# A helical minibinder at the surface of D-xylose-binding protein

The starting design is a 63-residue minibinder of two helices joined by a loop, with no reliably modelled position on its target. That target is the D-xylose-binding periplasmic protein of Pseudomonadota, possibly represented here by a single domain. All structures and binding outcomes below come from prediction rather than measurement.

Target sequence: MSYDRLILNADIDAYISFDNEKVGEMQASGVLQAAPKGNYFLLGGAPTDNNAKILREGQMKVLQPAIDKGDIKIVGQQWVKEWNPTEALSIVENALTRNNNKIDGIVASNDATAGGAIQALAAQKLAGKVPISGQDADLAAVKRVIDGTQTMTVYKPLKLIATEAAKLSVQLARNEKPTFSSQYDNGSKKVDTILLTPTPLTKANIDLLEKDGFYTKAQIGGQ

Starting binder sequence: MDFEEEAEVFLRVFRIVAREMDEQFGRPKSFKELEEFIKQFILLFRALREIFEEERRERKRRR

The two are predicted to dock like this:
């Protein structure tokens, strides 16, 4: 789990966060564009993490029309305990065996579980042939996007969330009324919320990470 | 707005952020966690400073 979440909750009586439902939509859209027909496997997050469930909701919002048309079939889905890449590896190994390696797309909910899944795909010489999503823009995942073994990831710009959190915090500190666009149910009450749209990254726009200073050219280039 | 008022706003924001980080994560459990915590504060501080500097530039343009 990324440390950008530490800043996402740094306010009084309000939340500012990236929109996890939109992340799920981006993940499913990325895989669906690369594999518009065939067998899909859904590799979820931790079953105890509400964000994993919100991601799945966004993913299904995109996938359900393609399922209804008969373009894709969900041949399995499984939550990944603690977002553990070793668990993701085992899950995808089993999914490949049960389906005679006939999986055409994998909707993975973050880069760590995508990494485990890609290791399973590589063992069957399918890495780079089966589109697979991610999230977090982890350095390993960025390298996988560049080399073609991972289809996409989702980038949550730290400068954007810090700027918007600063604006909100100044308004609250001055007893001003911020403008909210949403509410987040934290399990106890609905909290007024600003949701930010993150950036999907593919090979075509992965250089945005260097441009934003998130990684150096040396880090991305493998030097 | 003068520097004393900006400093008071900054201190209120600092207390908000420090409380949220303490409540959500507790004490850092490694130097890596502590470093990430500090990086988040630095980003927020820079964003706040830019807000106040832009407000000063706007006031000067209106004179």
């Amino acid at each position: 789990m990324s440390y950008d979440r530490l800043i996402l909750n740094a306010d009084i009586d309000a939340y500012i966060s990236f929109d996890n439902e939109k992340v799920g939509e981006m993940q499913a859209s990325g895989v669906l564009q690369a594999a518009p027909k065939g067998n899909y496997f859904l590799l979820g997050g931790a079953p105890t993490d509400n964000n994993a469930k919100i991601l799945r909701e966004g993913q299904m919002k995109v996938l359900q029309p393609a399922i209804d048309k008969g373009d894709i079939k969900i041949v399995g889905q499984q939550w990944v305990k603690e977002w553990n890449p070793t668990e993701a590896l085992s899950i995808v190994e089993n999914a490949l065996t049960r389906n005679n390696n006939k999986i055409d797309g994998i909707v993975a909910s973050n880069d760590a579980t995508a990494g485990g899944a890609i290791q399973a795909l590589a063992a069957q010489k399918l890495a780079g042939k089966v589109p697979i999503s991610g999230q977090d823009a982890d350095l390993a995942a960025v390298k996988r996007v560049i080399d073609g073994t991972q289809t996409m990831t989702v980038y949550k710009p730290l400068k954007l969330i810090a700027t918007e959190a600063a604006k909100l915090s100044v308004q609250l500190a001055r007893n001003e009324k911020p403008t909210f666009s949403s509410q987040y149910d934290n399990g106890s009450k609905k909290v007024d919320t600003i949701l930010l749209t993150p950036t999907p990254l593919t090979k075509a726009n992965i250089d945005l990470l260097e441009k934003d200073g998130f990684y150096t050219k040396a880090q991305i280039g493998g030097q | 707005m003068d520097f004393e008022e900006e400093a008071e706003v900054f201190l209120r924001v600092f207390r908000i952020v420090a409380r949220e980080m303490d409540e959500q994560f507790g004490r850092p459990k490694s130097f890596k966690e502590l470093e990430e915590f500090i990086k988040q504060f630095i980003l927020l501080f820079r964003a706040l400073r830019e807000i106040f500097e832009e407000e000063r530039r706007e006031r000067k343009r209106r004179r």

Each step mutates the best design so far, called the incumbent, and is compared with it.

## E8R, M21F and L44I

Predicted binding improves after E8R, M21F and L44I, and all three are kept. The binder now has a definable pose: Phe21 in its first helix meets target Met1, and Ile44 in its second rests against target Ala162. Arg8 makes no lasting contact. The new hydrophobic contacts may anchor the helices, but no single mutation can be credited.

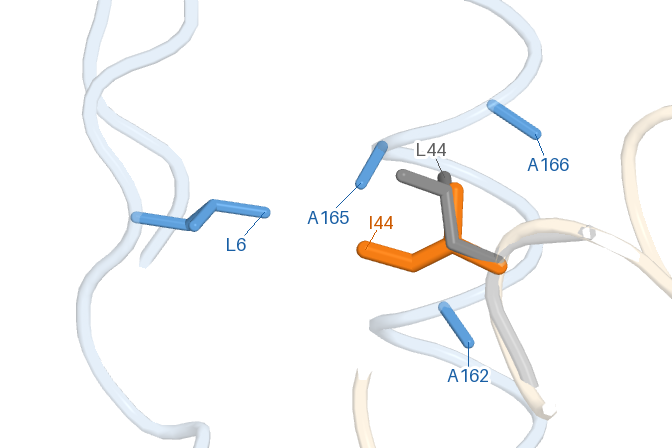
L44I beside target Leu6, Ala162, Ala165 and Ala166, with the old side chain gray, the new one orange and target residues blue. Here and below, any dashes link polar atoms that lie close in one sampled model; the text goes by what most predictions agree on, which may be fewer bonds.

## E20S

Against the incumbent, E20S is predicted to bind better and is retained. In the first helix, Glu20 lies against target Ile7, whereas Ser20 hydrogen-bonds to the backbone of Ile7 and Asn9 and touches Leu8. A short hydroxyl side chain plausibly lets the helix approach this strand more closely. Binder Phe21 also moves from target Met1 to Tyr3 and Leu6.

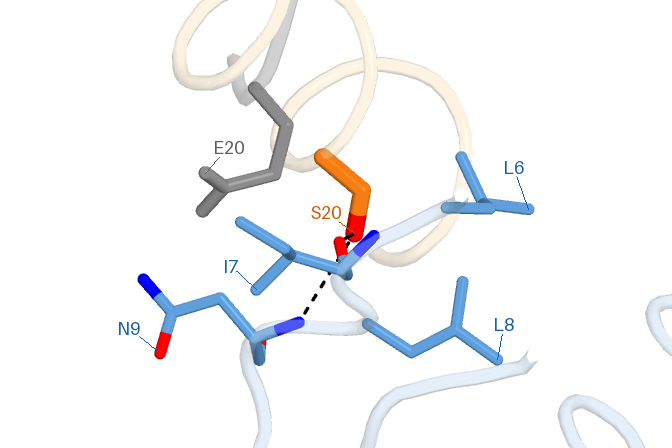
E20S with target Leu6, Ile7, Leu8 and Asn9.

## F25I

F25I brings no appreciable change in predicted binding, so the incumbent stands. Phe25, late in the first helix, contacts target Tyr3, while isoleucine finds no steady partner. Binder Phe21 also loses Tyr3, and Ile44 gains target Ala165. These aromatic contacts appear dispensable, or their loss is offset.

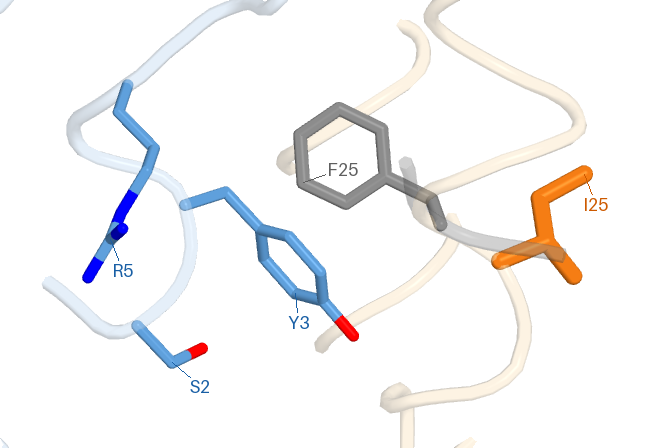
F25I with target Ser2, Tyr3 and Arg5.

## V13A

Modelled binding improves with V13A, which is carried forward. Both side chains sit against Ser169 and Val170 on the target helix, so alanine presumably fits the same space with less crowding. Further along the first helix, binder Ser20 trades its bonds to target Ile7 and Asn9 for one to the Met1 backbone. Binder Gln24 bonds to the Tyr3 backbone, and Ile16 reaches Met1.

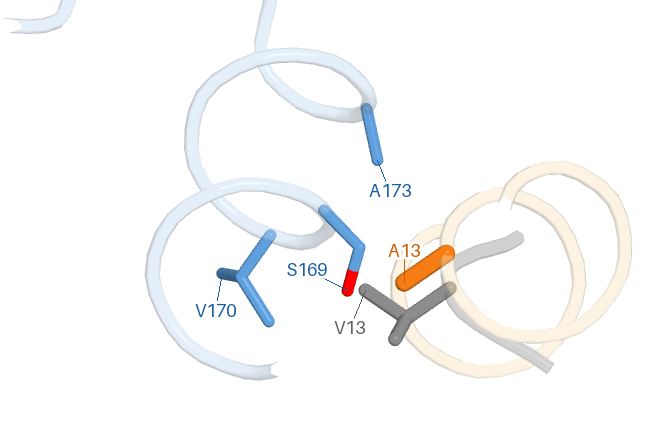
V13A with target Ser169, Val170 and Ala173.

## I51K

I51K is predicted to bind worse than the incumbent and is dropped. Ile51, in the second helix, covers target Ala166, Lys167 and Val170. Lysine loses Ala166 and puts a positive charge near target Arg174, so poorer packing and repulsion may both contribute.

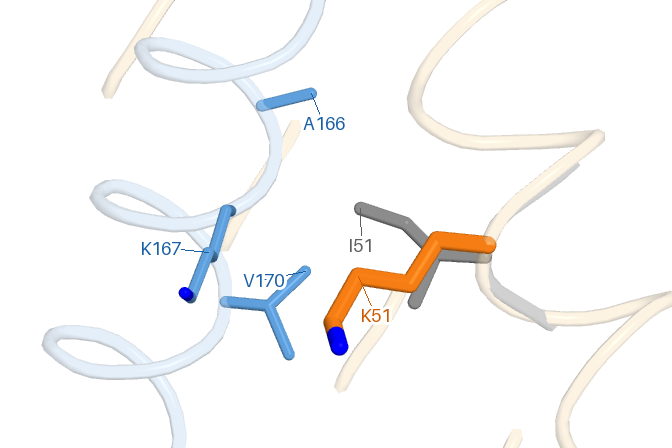
I51K with target Ala166, Lys167 and Val170.

## Q40E

Q40E leaves the prediction essentially unchanged and is not adopted. Glutamine and glutamate at this second-helix position both merely graze target Tyr3, probably too lightly for the charge to matter.

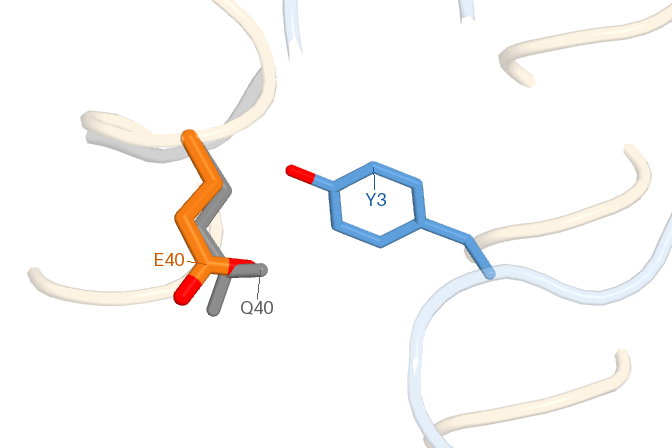
Q40E with target Tyr3.

## I51V

Computed binding deteriorates after I51V, so isoleucine stays. Valine still reaches target Ala166, Lys167 and Val170, although binder Ile44 loses Ala166. Since this mutation adds no charge, the two results at position 51 suggest that hydrophobic fit matters in itself.

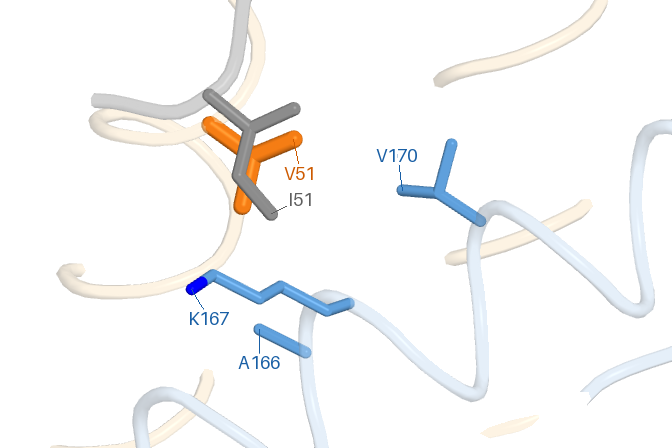
I51V with target Ala166, Lys167 and Val170.

## A47W

Relative to the incumbent, A47W gives weaker predicted binding and is discarded. Ala47, in the second helix, only brushes target Ala162, Thr163 and Ala166. Tryptophan presses against the first two and binder Leu43 gains Ala162, but binder Leu48 loses Ala166. The large ring may wedge the helices apart.

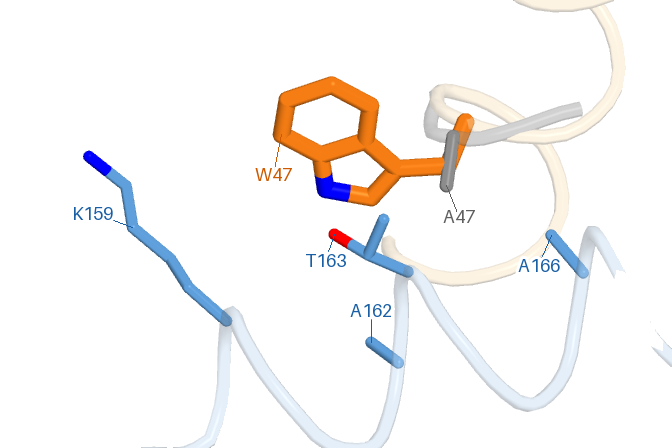
A47W with target Lys159, Ala162, Thr163 and Ala166.

## A13Q

A13Q is a large predicted regression, and alanine is retained. Glutamine hydrogen-bonds to target Ser169 but gives up alanine's snug contact with Ser169 and Val170. The binder shifts, separating its Val9 from target Arg174 and its Arg12 from Ala173. One hydrogen bond apparently cannot compensate for a side chain too long for the site.

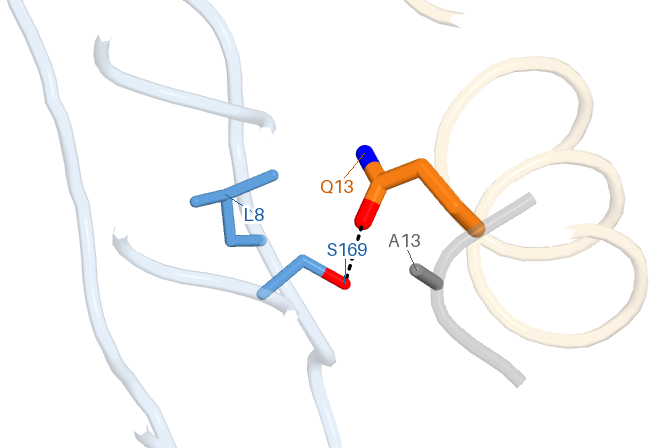
A13Q with target Leu8 and Ser169, the old binder superimposed on the new pose.

## V9S, Q24L, L43I and A47S

Predicted binding declines after V9S, Q24L, L43I and A47S, and none is kept. In the first helix, Ser9 retains little of valine's contact with target Arg174. Leu24 meets Arg5 instead of Tyr3 and Ile7, and cannot supply glutamine's hydrogen bond to the Tyr3 backbone. In the second helix, Ile43 adds target Lys159 and Ala162 to Leu158, and Ser47 bonds to Thr163, but Ile44 loses Ala166. The losses may outweigh the gains, though the individual effects cannot be separated.

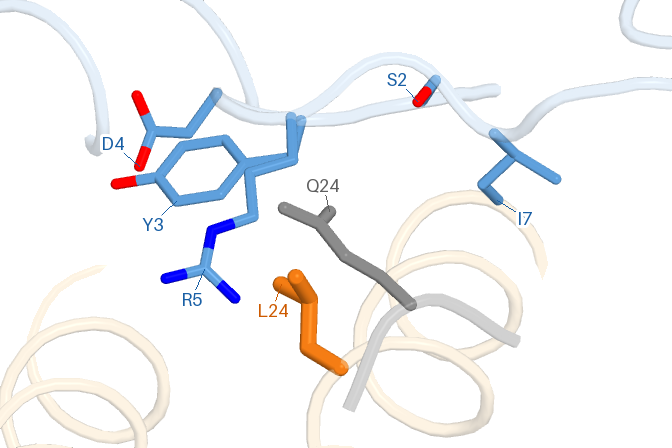
Q24L with target Ser2, Tyr3, Asp4, Arg5 and Ile7.

## L48M

L48M is predicted to be about equivalent to the incumbent, which remains. Both side chains contact target Ala166 from the second helix, although binder Ile51 loses Val170 in the mutant. The position seems to accept either of these similarly sized hydrophobic residues.

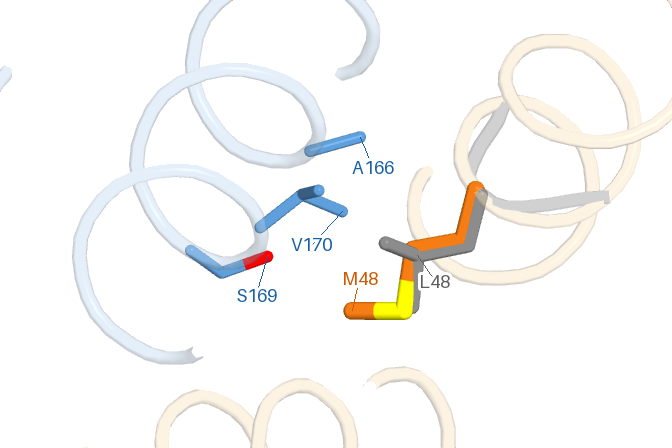
L48M with target Ala166, Ser169 and Val170.

## R12Q, E23D and A47I

Together, R12Q, E23D and A47I mark a steep fall in predicted binding and are rejected. In the first helix, Gln12 still touches target Ala173 but lacks arginine's hydrogen bond to its backbone, while Asp23 preserves the contact with Ile7. Ile47 engages target Ala162, Thr163 and Ala166 more fully than alanine, yet binder Ile51 loses Val170. Crowding at 47 would be consistent with A47W, but the lost bond could also contribute.

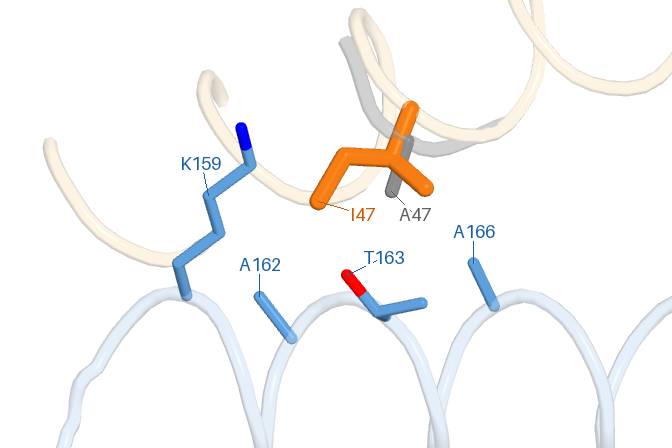
A47I with target Lys159, Ala162, Thr163 and Ala166.

## Q24A, F52A and E55R

Modelled binding deteriorates with Q24A, F52A and E55R, leaving the incumbent in place. Ala24 loses the bond to the backbone of target Tyr3 and scarcely reaches the surface. In the second helix, Ala52 gives up phenylalanine's contact with target Val170, and Arg55 replaces a salt bridge to Arg174 with neighbouring positive charges. Any of these could account for the decline.

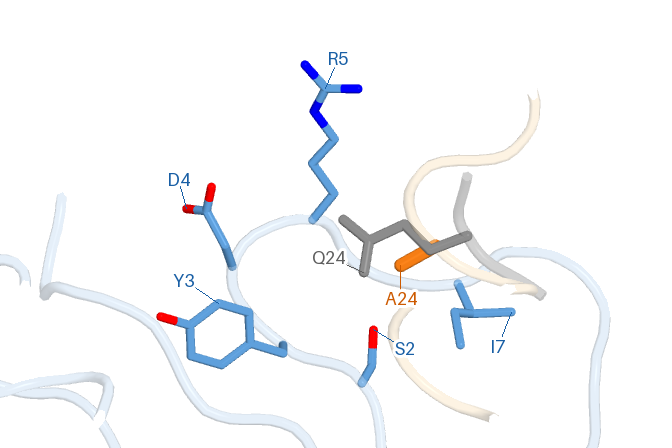
Q24A with target Ser2, Tyr3, Asp4, Arg5 and Ile7.

## Q40E, I44Q and L48M

The combination of Q40E, I44Q and L48M is predicted to bind worse and is set aside. Glu40 now forms a salt bridge with target Arg5, and Met48 only skims Ala166 and Val170. Whereas Ile44 contacts target Tyr3, Ala162 and Ala166, Gln44 meets Ala162 and Ala165. Because Q40E and L48M are each neutral alone, the likeliest cause is the polar amide at 44 facing a hydrophobic patch, although the mutations may interact.

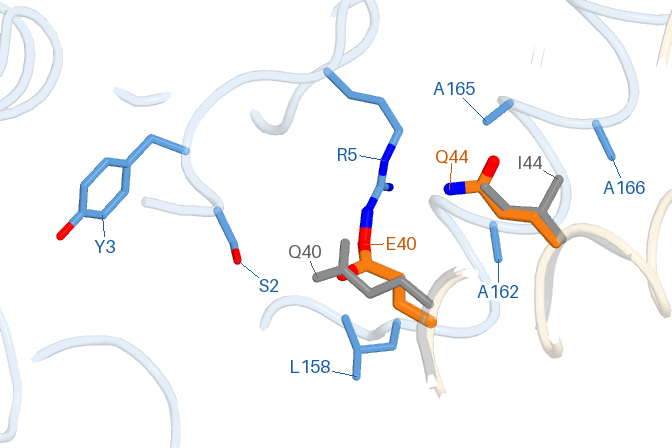
I44Q and Q40E with target Ser2, Tyr3, Arg5, Leu158, Ala162, Ala165 and Ala166.

## F10Y, Q40L, F41Y and R62A

F10Y, Q40L, F41Y and R62A yield a predicted improvement and are all adopted. Leu40 lies against target Leu158 and Ala162, where glutamine only grazes Tyr3, and Tyr41 reaches Leu6, where phenylalanine has no stable partner. Positions 10 and 62 make no sustained target contact before or after. The pose shifts: binder Ser20 and Gln24 bond to the backbone of target Ile7, and Ile16 moves from Met1 to Ala10. Broader hydrophobic contact by the second helix is a plausible explanation, but no mutation is isolated.

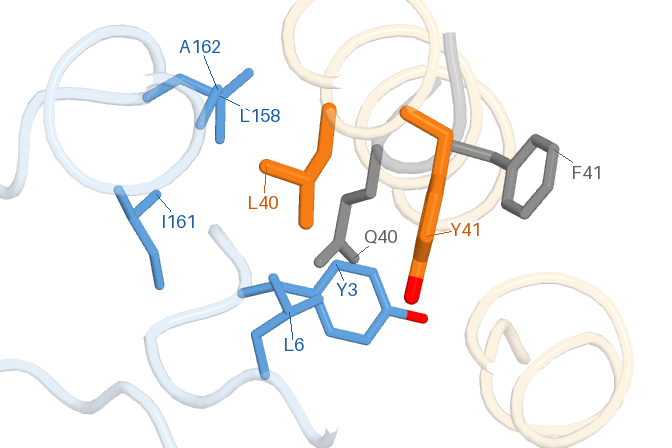
Q40L and F41Y with target Tyr3, Leu6, Leu158, Ile161 and Ala162.

## A13E

Predicted binding deteriorates sharply after A13E, which is not kept. Glutamate touches and hydrogen-bonds to target Ser169 but loses Val170. The binder is displaced, and its Val9, Arg12 and Ile16 lose target Arg174, Ala173 and Leu172, respectively. Neutral glutamine also shifts the pose, so excess length is a likelier common cause than charge.

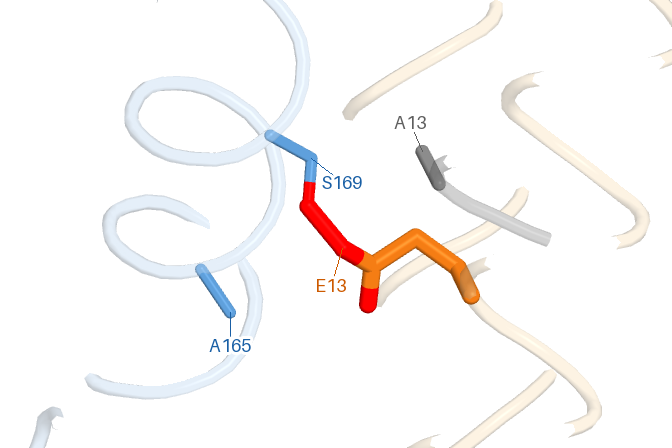
A13E with target Ala165 and Ser169, the old binder superimposed on the new pose.

## The resulting design and what the target favors

The best design overall carries E8R, F10Y, V13A, E20S, M21F, Q40L, F41Y, L44I and R62A. It is predicted to bind far better than the start, through a confidently modelled interface.

Final binder sequence: MDFEEEARVYLRAFRIVARSFDEQFGRPKSFKELEEFIKLYILIFRALREIFEEERRERKRAR

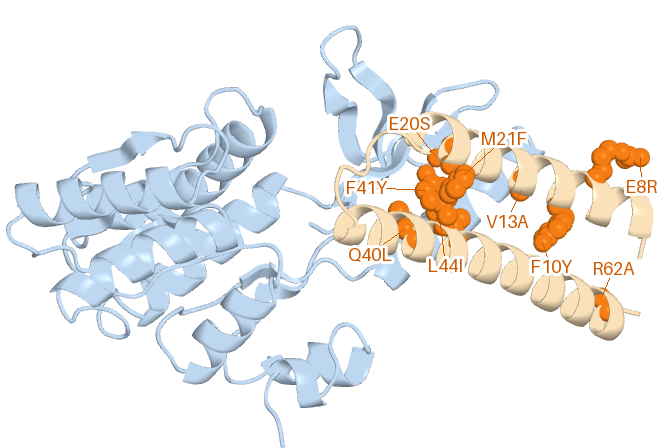
The final complex, with the target pale blue, the binder pale orange and side chains that differ from the start as orange spheres.

The predictions favor a close, largely hydrophobic fit along the target helix from Leu158 to Arg174. Binder Leu40, Leu43 and Ile44 cover its Leu158 to Ala166 stretch, while Ile51, preferred to valine or lysine, covers Ala166, Lys167 and Val170. Position 13 does best with alanine, and position 47 appears best left small.

At the target's N-terminal strand, the favored design uses a small hydroxyl residue at 20 and an amide at 24 to bond to the backbone, with Ile16 against Leu8 and Tyr41 against Leu6. Binder Arg27, Pro28 and Phe37 meet target Tyr3, and Glu55 pairs with Arg174, although these contacts are not tested individually.

The predictions disfavor long polar side chains at 13 and bulk at 47. With less certainty, they also argue against a polar residue at 44 and positive charge near target Arg174. An added hydrogen bond or salt bridge seems a poor exchange for disturbing the fit between the helices.